# Side-chain swaps in a minibinder against an MgtE N domain-containing protein

The target was an MgtE intracellular N domain-containing protein from Microbacteriaceae.

Target sequence: MAGKYDLDVTTLGELLDDPQAREIIVEIVPELPDHPMIGMVKGMPANTVLAMAAGQLPADTAALLKERITAL

Starting binder sequence: SEEERETRIDLAVALLFARGPASFEEVERLKREVEERGIRDPEEALEYALRRIPMSEEEKRRIREEFRELDRHLREVYRRRREARAQ

A model of the two together, with the target as the first chain:
Amino acid sequence: MAGKYDLDVTTLGELLDDPQAREIIVEIVPELPDHPMIGMVKGMPANTVLAMAAGQLPADTAALLKERITAL
Amino acid sequence: SEEERETRIDLAVALLFARGPASFEEVERLKREVEERGIRDPEEALEYALRRIPMSEEEKRRIREEFRELDRHLREVYRRRREARAQ
């Protein structure tokens, strides 16, 4: 069921500004808020960032992030 | 829009890190150079970045292809946003 976010539209920055979404991100990928590239990718839709991260971020981790964020 | 253009330029430069051999420091430098040179077209920014980072022509072709795919999706996101606001 779709939650309050559409990851094709919602940016990574918007997720990081939401305390609930940020908590999920930190739990699953704790290095993300301090990642050097964060400033450059914060303005991109979350699904775009996940597509770029494929091959660097394990597929299981990406799927868990998507599942937890879209459940909000 | 200016936001869309800036995000698309960021996509172009970020792909040199995500798919190519560029370090984080090199990507930040390239973004600054693109801004300093007044490059406002995302495809031009991509080609500028590809000229500045050593890599094979095959690797460049893969990055260009991925940029086109991701950029198409990004443009569609911004188009939907504009249409949603207009309604």
């Amino acid at each position: 069921m779709a939650g309050k976010y559409d990851l094709d539209v919602t940016t990574l920055g918007e997720l990081l500004d939401d305390p609930q979404a940020r908590e999920i991100i930190v739990e699953i990928v704790p290095e993300l808020p301090d990642h050097p590239m964060i400033g450059m990718v914060k303005g991109m839709p979350a699904n775009t960032v996940l597509a770029m991260a494929a091959g660097q971020l394990p597929a299981d981790t990406a799927a868990l992030l998507k599942e937890r964020i879209t459940a909000l | 829009s200016e936001e869309e253009r800036e995000t698309r330029i960021d996509l172009a430069v970020a792909l040199l890190f995500a798919r190519g051999p560029a370090s984080f420091e090199e990507v930040e430098r390239l973004k600054r150079e693109v801004e300093e040179r007044g490059i406002r077209d995302p495809e031009e920014a991509l080609e500028y970045a590809l000229r500045r980072i050593p890599m094979s022509e095959e690797e460049k072709r893969r990055i260009r292809e991925e940029f086109r795919e991701l950029d198409r999706h990004l443009r569609e996101v911004y188009r939907r946003r504009r249409e949603a606001r207009a309604q």

Nothing was measured experimentally: all structures and outcomes described here were computed predictions.

## 1. Ala14Thr + Phe17Val

Introducing Ala14Thr + Phe17Val into the binder's first helix improved predicted binding. Ala14 had touched target Met52, whereas the larger threonine lay against target Met40. Phe17 had reached target His35 and Met37, and valine kept only Met37. Elsewhere, binder Glu28 met target Met37, binder His73 met target Asp8, and binder Tyr78 formed a hydrogen bond to the backbone of target Gly43. These scattered gains suggested that the binder had settled differently, although this design could not apportion credit between the swaps. Both entered the parent sequence, the best design so far and the basis for the next comparison.

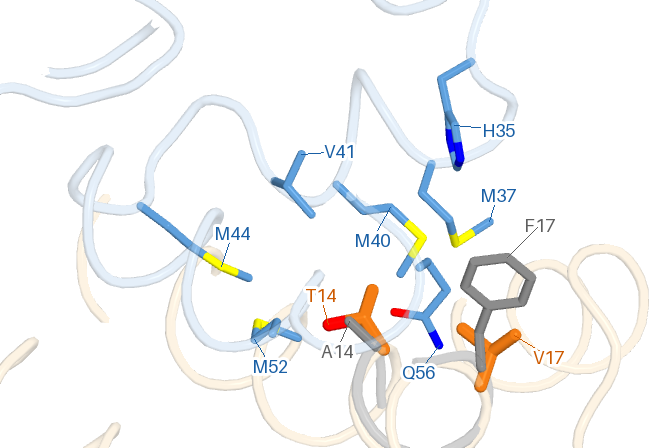
Ala14Thr + Phe17Val near target His35, Met37, Met40 and Met52, with old side chains in gray, new ones in orange and target residues in blue. In every panel, a dashed line is a polar contact in that particular model; some don't hold up in repeat predictions, and the text doesn't count them.

## 2. Val77Tyr

For the Val77Tyr variant, binding was expected to be far weaker than that of the parent sequence. Val77, in the binder's fourth helix, had rested against target Val9 and Pro45. With tyrosine, the binder could not be placed reliably, so no new contacts could be read. The aromatic ring may have been too bulky to fit beside these loop residues. Valine was retained.

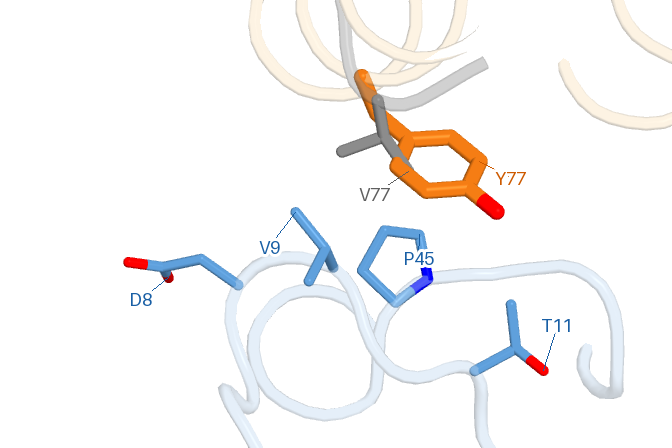
Val77Tyr with target Asp8, Val9, Thr11 and Pro45.

## 3. Val77Asn

The predicted effect of Val77Asn on affinity was detrimental. Asparagine kept target Pro45, exchanged target Val9 for Asp8 and hydrogen-bonded to target Thr48, while binder Arg80 gained a salt bridge to target Asp8. However, binder Leu15, His73 and Leu74 lost touch with target Met52, Asp8 and Pro45, respectively. The new polar interactions apparently did not repay the lost packing and the cost of drawing an amide out of water. The swap was dropped.

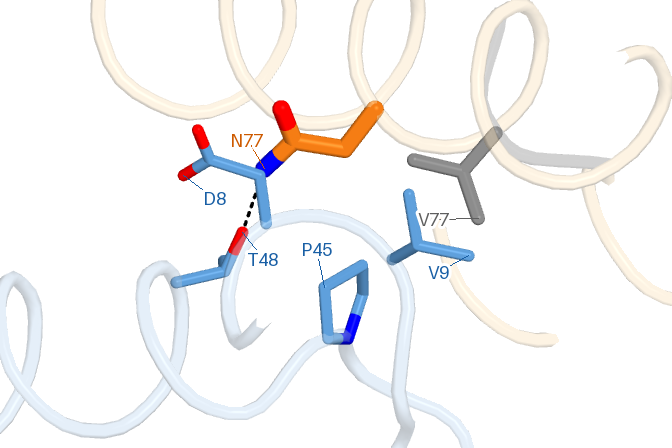
Val77Asn with target Asp8, Val9, Pro45 and Thr48.

## 4. Lys31Asp

Lys31Asp made no appreciable difference to modelled binding. At this position in the binder's second helix, both lysine and aspartate touched target Met40. Since methionine is uncharged, the contact plausibly depended little on the sign of the binder's charge. The parent sequence kept lysine.

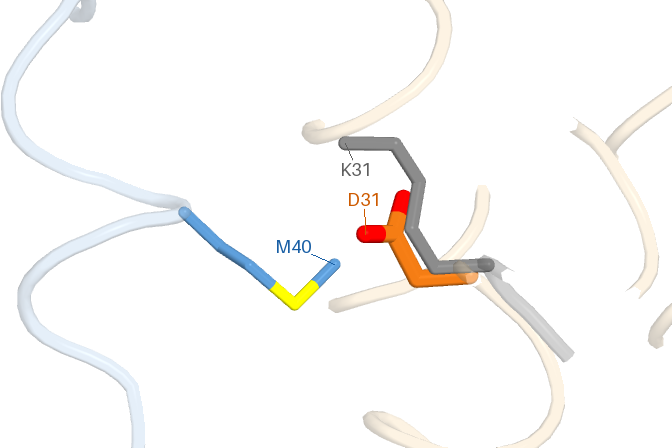
Lys31Asp beside target Met40.

## 5. Phe24Met

Phe24Met was a loss for predicted binding. The phenylalanine, also in the second helix, had covered target His35, Pro36 and Met37. Methionine held Pro36 and Met37 and reached Met40, but gave up His35. Binder Val27 and Glu28 also parted from target Met37, and binder Val13 from target Met40. A flat, rigid ring probably suited this target loop better than a flexible chain, and Phe24 stayed.

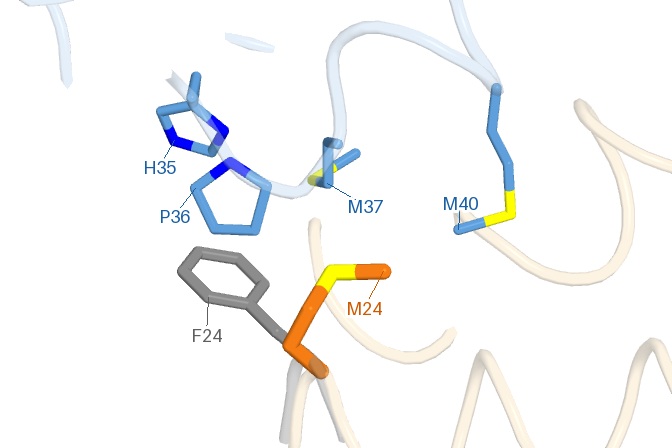
Phe24Met with target His35, Pro36, Met37 and Met40.

## 6. Thr7Ile

Introducing Thr7Ile brought an improvement in computed binding. Threonine, early in the first helix, had touched target Gly43 and Met44. Isoleucine touched only Gly43 in this model, and binder Leu74 lost target Pro45, so the contacts did not explain the gain. One possibility was that replacing a hydroxyl with hydrocarbon, while keeping a branched side chain, suited the nonpolar surroundings. Ile7 joined the parent sequence.

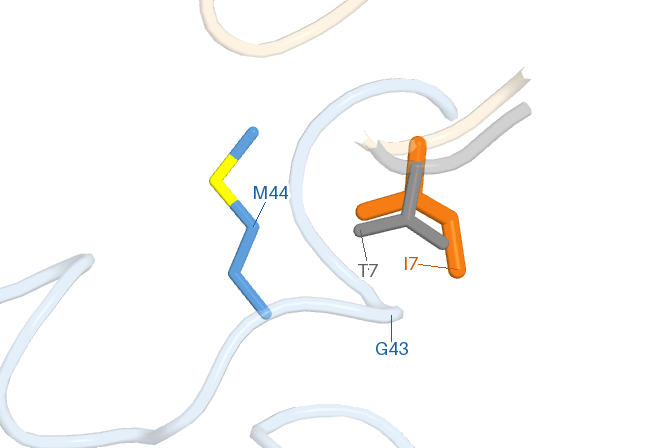
Thr7Ile beside target Gly43 and Met44.

## 7. Val17Phe + Val77Phe

The Val17Phe + Val77Phe variant was expected to bind much more weakly than the parent sequence. The restored Phe17 touched only target Met37, as valine had, while Phe77 added target Thr11 to Val9 and Pro45. Binder Thr14 and Leu74 gained contacts, but binder Phe24 lost target His35 and binder His73 lost target Asp8. Accommodating the rings may have disturbed the fit nearby. Neither swap could be blamed separately, though the result echoed Val77Tyr, and neither was kept.

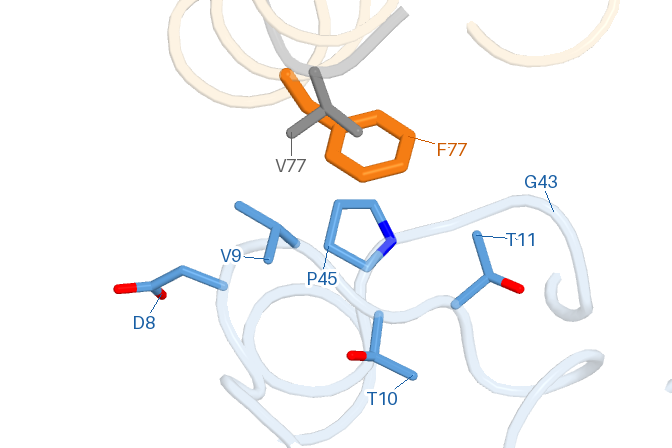
Val77Phe with target Asp8, Val9, Thr11 and Pro45 among the surrounding residues.

## 8. Thr14Ala

The effect of Thr14Ala on modelled affinity was unfavorable. Threonine had sat against target Met40, whereas alanine only grazed target Met37, Met40 and Met52. A lone methyl group seemed too small to fill the space among these methionines. This reversal isolated one swap from the first design and indicated that Thr14, which was retained, contributed in its own right.

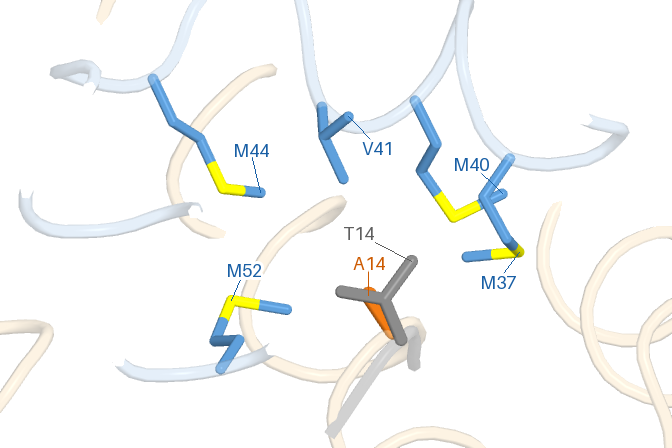
Thr14Ala among target Met37, Met40, Val41, Met44 and Met52.

## 9. Leu11Met

Leu11Met made predicted binding far weaker. From the first helix, leucine had bridged target Met44 and Met52, but methionine reached only Met44. Binder Thr14 also shifted from target Met40 to Met37 and Met52. Because leucine and methionine are both hydrophobic and similar in size, the branched shape of leucine was probably what mattered. Leu11 remained in place.

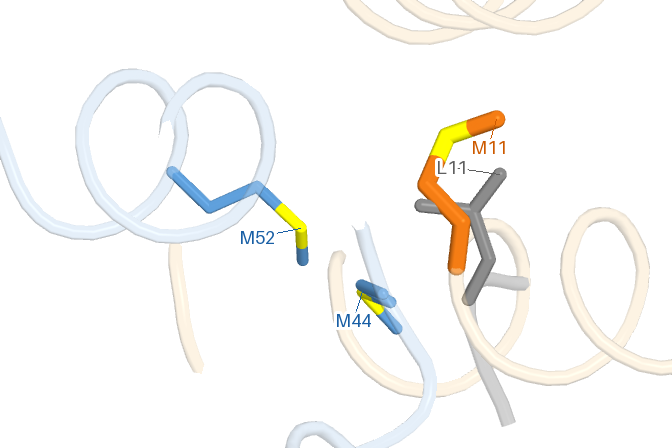
Leu11Met with target Met44 and Met52.

## 10. Phe24Tyr + His73Leu

Phe24Tyr + His73Leu was a loss for computed binding. Tyrosine preserved the ring's contacts with target His35, Pro36 and Met37 and added a hydrogen bond to His35. In the fourth helix, binder His73 had leaned on target Asp8 and hydrogen-bonded to its backbone, whereas leucine found no lasting partner. The contacts pointed to position 73 as the likelier cause, without establishing it. The pair was discarded.

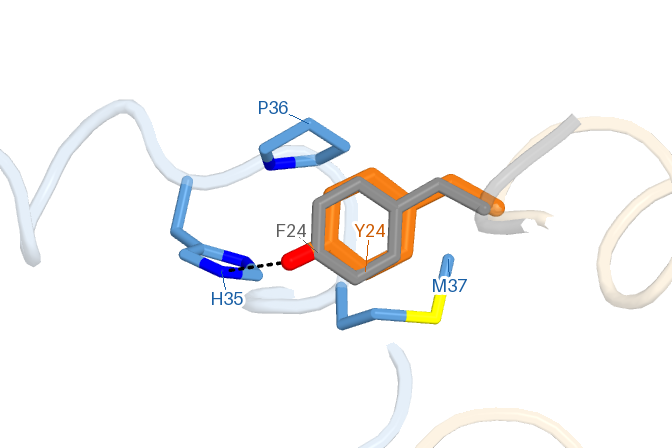
Phe24Tyr with target His35, Pro36 and Met37.

## 11. His73Leu

Introducing His73Leu alone produced a steep decline in predicted binding. The leucine side chain cannot form hydrogen bonds, and the link to target Asp8 again disappeared. Binder Thr14 also moved from target Met40 to Met52, and binder Ala18 lost target Met52. Leucine thus appeared sufficient to explain the preceding result. The milder loss in that design hinted that Tyr24 had partly compensated, although it had not been examined alone. His73 was kept.

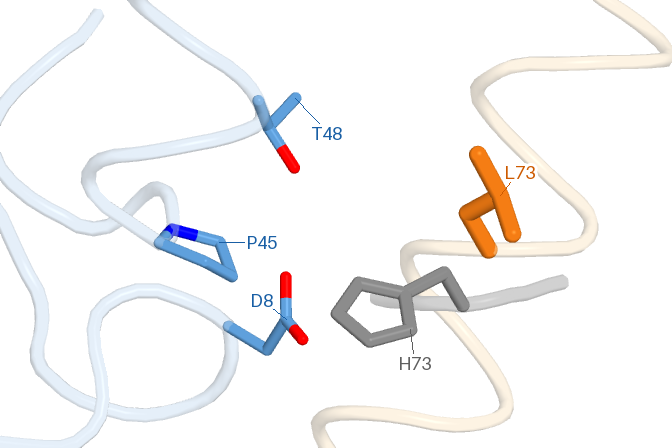
His73Leu with target Asp8, Pro45 and Thr48.

## 12. Asp10Ser + Val77Tyr

For Asp10Ser + Val77Tyr, expected binding fell far below that of the parent sequence. Binder Asp10, in the first helix, had contacted target Met40, and binder Val77 had contacted target Val9 and Pro45. The variant gave no trustworthy arrangement of the two chains. Since Val77Tyr alone had done the same in an earlier parent sequence, little could be inferred about serine. Neither swap was carried forward.

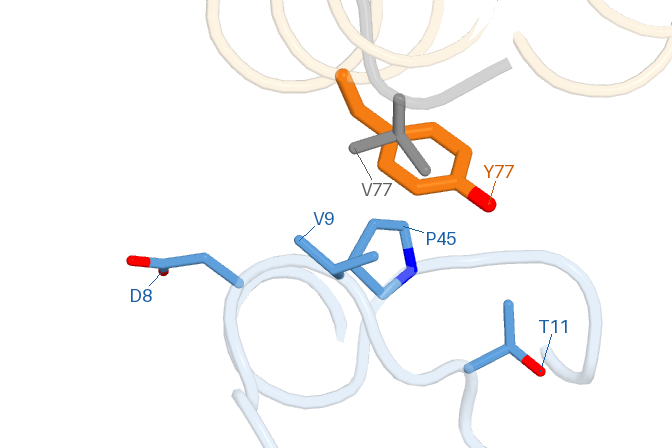
Val77Tyr beside target Asp8, Val9, Thr11 and Pro45.

## 13. Val27Tyr

The computed effect of Val27Tyr on affinity was strongly detrimental. Valine in the second helix had touched both target Met37 and Met40, while tyrosine kept only Met40. Binder Asp10 and Thr14 lost target Met40, and binder Ala18 lost target Met52. New contacts made by binder Thr14, Phe24 and Leu74 evidently did not compensate. The large ring may have crowded the first helix away from target Met40, and Val27 was retained.

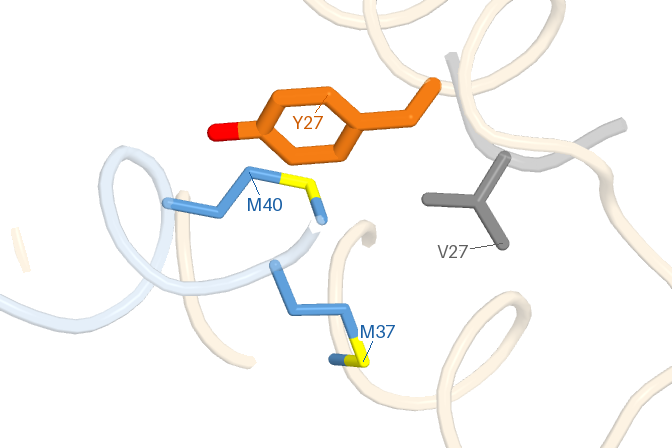
Val27Tyr with target Met37 and Met40.

## 14. Asp41Ser

Asp41Ser made modelled binding weaker. This position lay in a binder loop, and neither side chain engaged the target consistently, so the contacts offered no explanation. An effect on the binder's own fold was conceivable, as aspartate often stabilizes turns and the starts of helices. The parent sequence was unchanged.

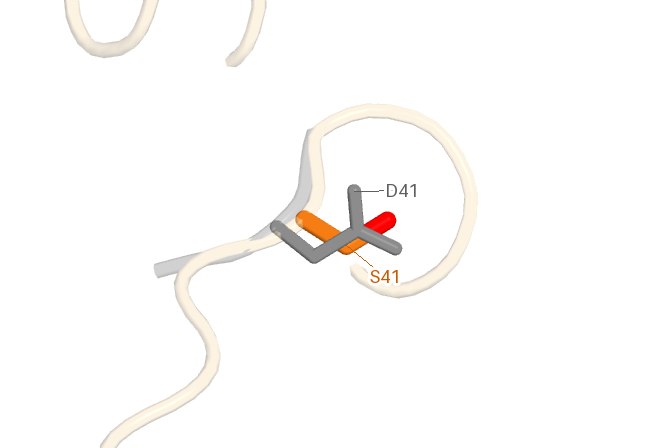
Asp41Ser, with no target residue near enough to be drawn.

## 15. Thr14Leu

Thr14Leu was predicted to be roughly binding-neutral. Leucine reached target Met37 and Met52 as well as threonine's partner, Met40. Binder Leu74 regained target Pro45, but binder Leu11 lost target Met44. Together with the alanine result, this suggested that position 14 needed more than a methyl group but did not require a hydroxyl, and that bulk beyond threonine partly displaced a neighbor. Threonine stayed.

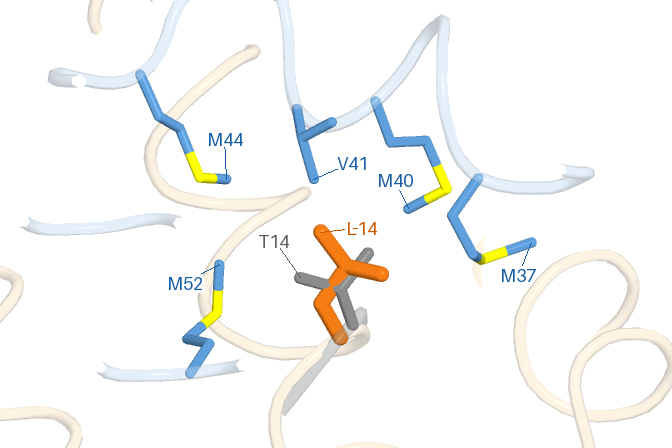
Thr14Leu among target Met37, Met40, Val41, Met44 and Met52.

## 16. Val77Ala

Introducing Val77Ala improved predicted binding. Alanine kept target Pro45 but released target Val9. Binder Arg80 now lay against that valine and formed a salt bridge with target Asp6, while binder His73 lost its packing against target Asp8. The smaller side chain may have let the fourth helix settle so that Arg80 could engage, a reading consistent with the poorer results of designs carrying asparagine, phenylalanine or tyrosine here. Ala77 entered the parent sequence.

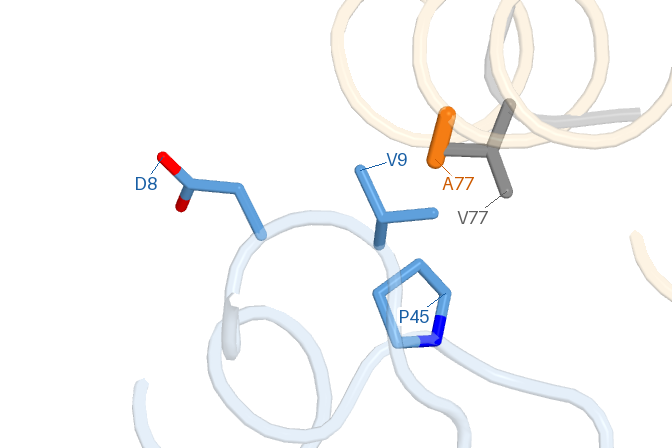
Val77Ala with target Asp8, Val9 and Pro45.

## 17. Ile7Leu + Ala77Val

For the Ile7Leu + Ala77Val variant, binding was expected to be much weaker than that of the parent sequence. Leu7 touched target Gly43 and Met44, as Ile7 did by this stage. Val77 recovered target Val9, but binder Arg80 lost both that residue and its salt bridge to target Asp6, supporting the idea that valine kept the arginine from engaging. Leucine may have added to the loss, though its contacts gave no sign of it. Both swaps were rejected.

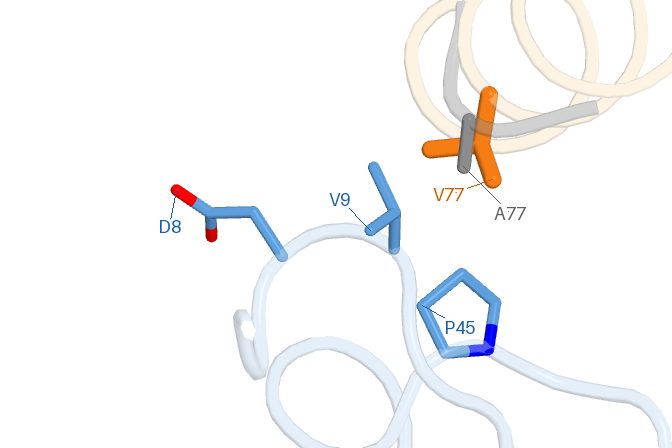
Ala77Val with target Asp8, Val9 and Pro45.

## The final design and the target's preferences

The best design was the sixteenth, which carried Thr7Ile + Ala14Thr + Phe17Val + Val77Ala. Its interface was modelled with confidence, and it was predicted to bind far better than the starting binder.

Final binder sequence: SEEEREIRIDLAVTLLVARGPASFEEVERLKREVEERGIRDPEEALEYALRRIPMSEEEKRRIREEFRELDRHLREAYRRRREARAQ

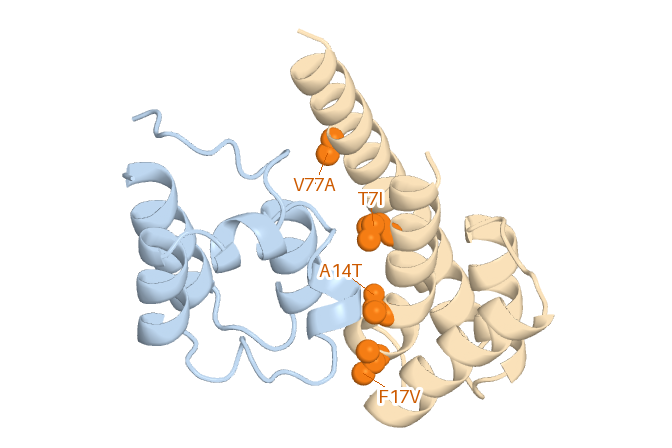
The whole final complex, with the target in pale blue, the binder in pale orange and side chains that differ from the start as orange spheres.

The predictions favored closely fitting, mostly nonpolar side chains over target Met37, Met40, Met44 and Met52. On the binder, this meant isoleucine at 7, leucine at 11, threonine or leucine at 14 and a compact valine at 27. Val17 belonged to this surface but was never assessed alone. Binder position 24 favored an aromatic ring against target His35, Pro36 and Met37, while position 31 tolerated either charge. Binder Ala18 and Arg19, never varied, added hydrogen bonds, the former through its backbone to target Gln56 and the latter to the backbone of target Ala51 and Met52.

In the fourth helix, the predictions favored a small residue at 77, beside target Pro45. With alanine there, binder Arg80 and Arg81 formed salt bridges to target Asp6 and Glu14, respectively, and binder Tyr78 hydrogen-bonded to the backbone of target Gly43. The models also preferred binder His73 to leucine and Asp41 to serine, although neither made a steady contact in the final complex. They disfavored aromatic bulk at binder positions 27 and 77, asparagine at 77, methionine at 11 or 24, and alanine at 14. Across these designs, a side chain's extra contacts did not reliably raise predicted affinity, particularly when its neighbors lost theirs.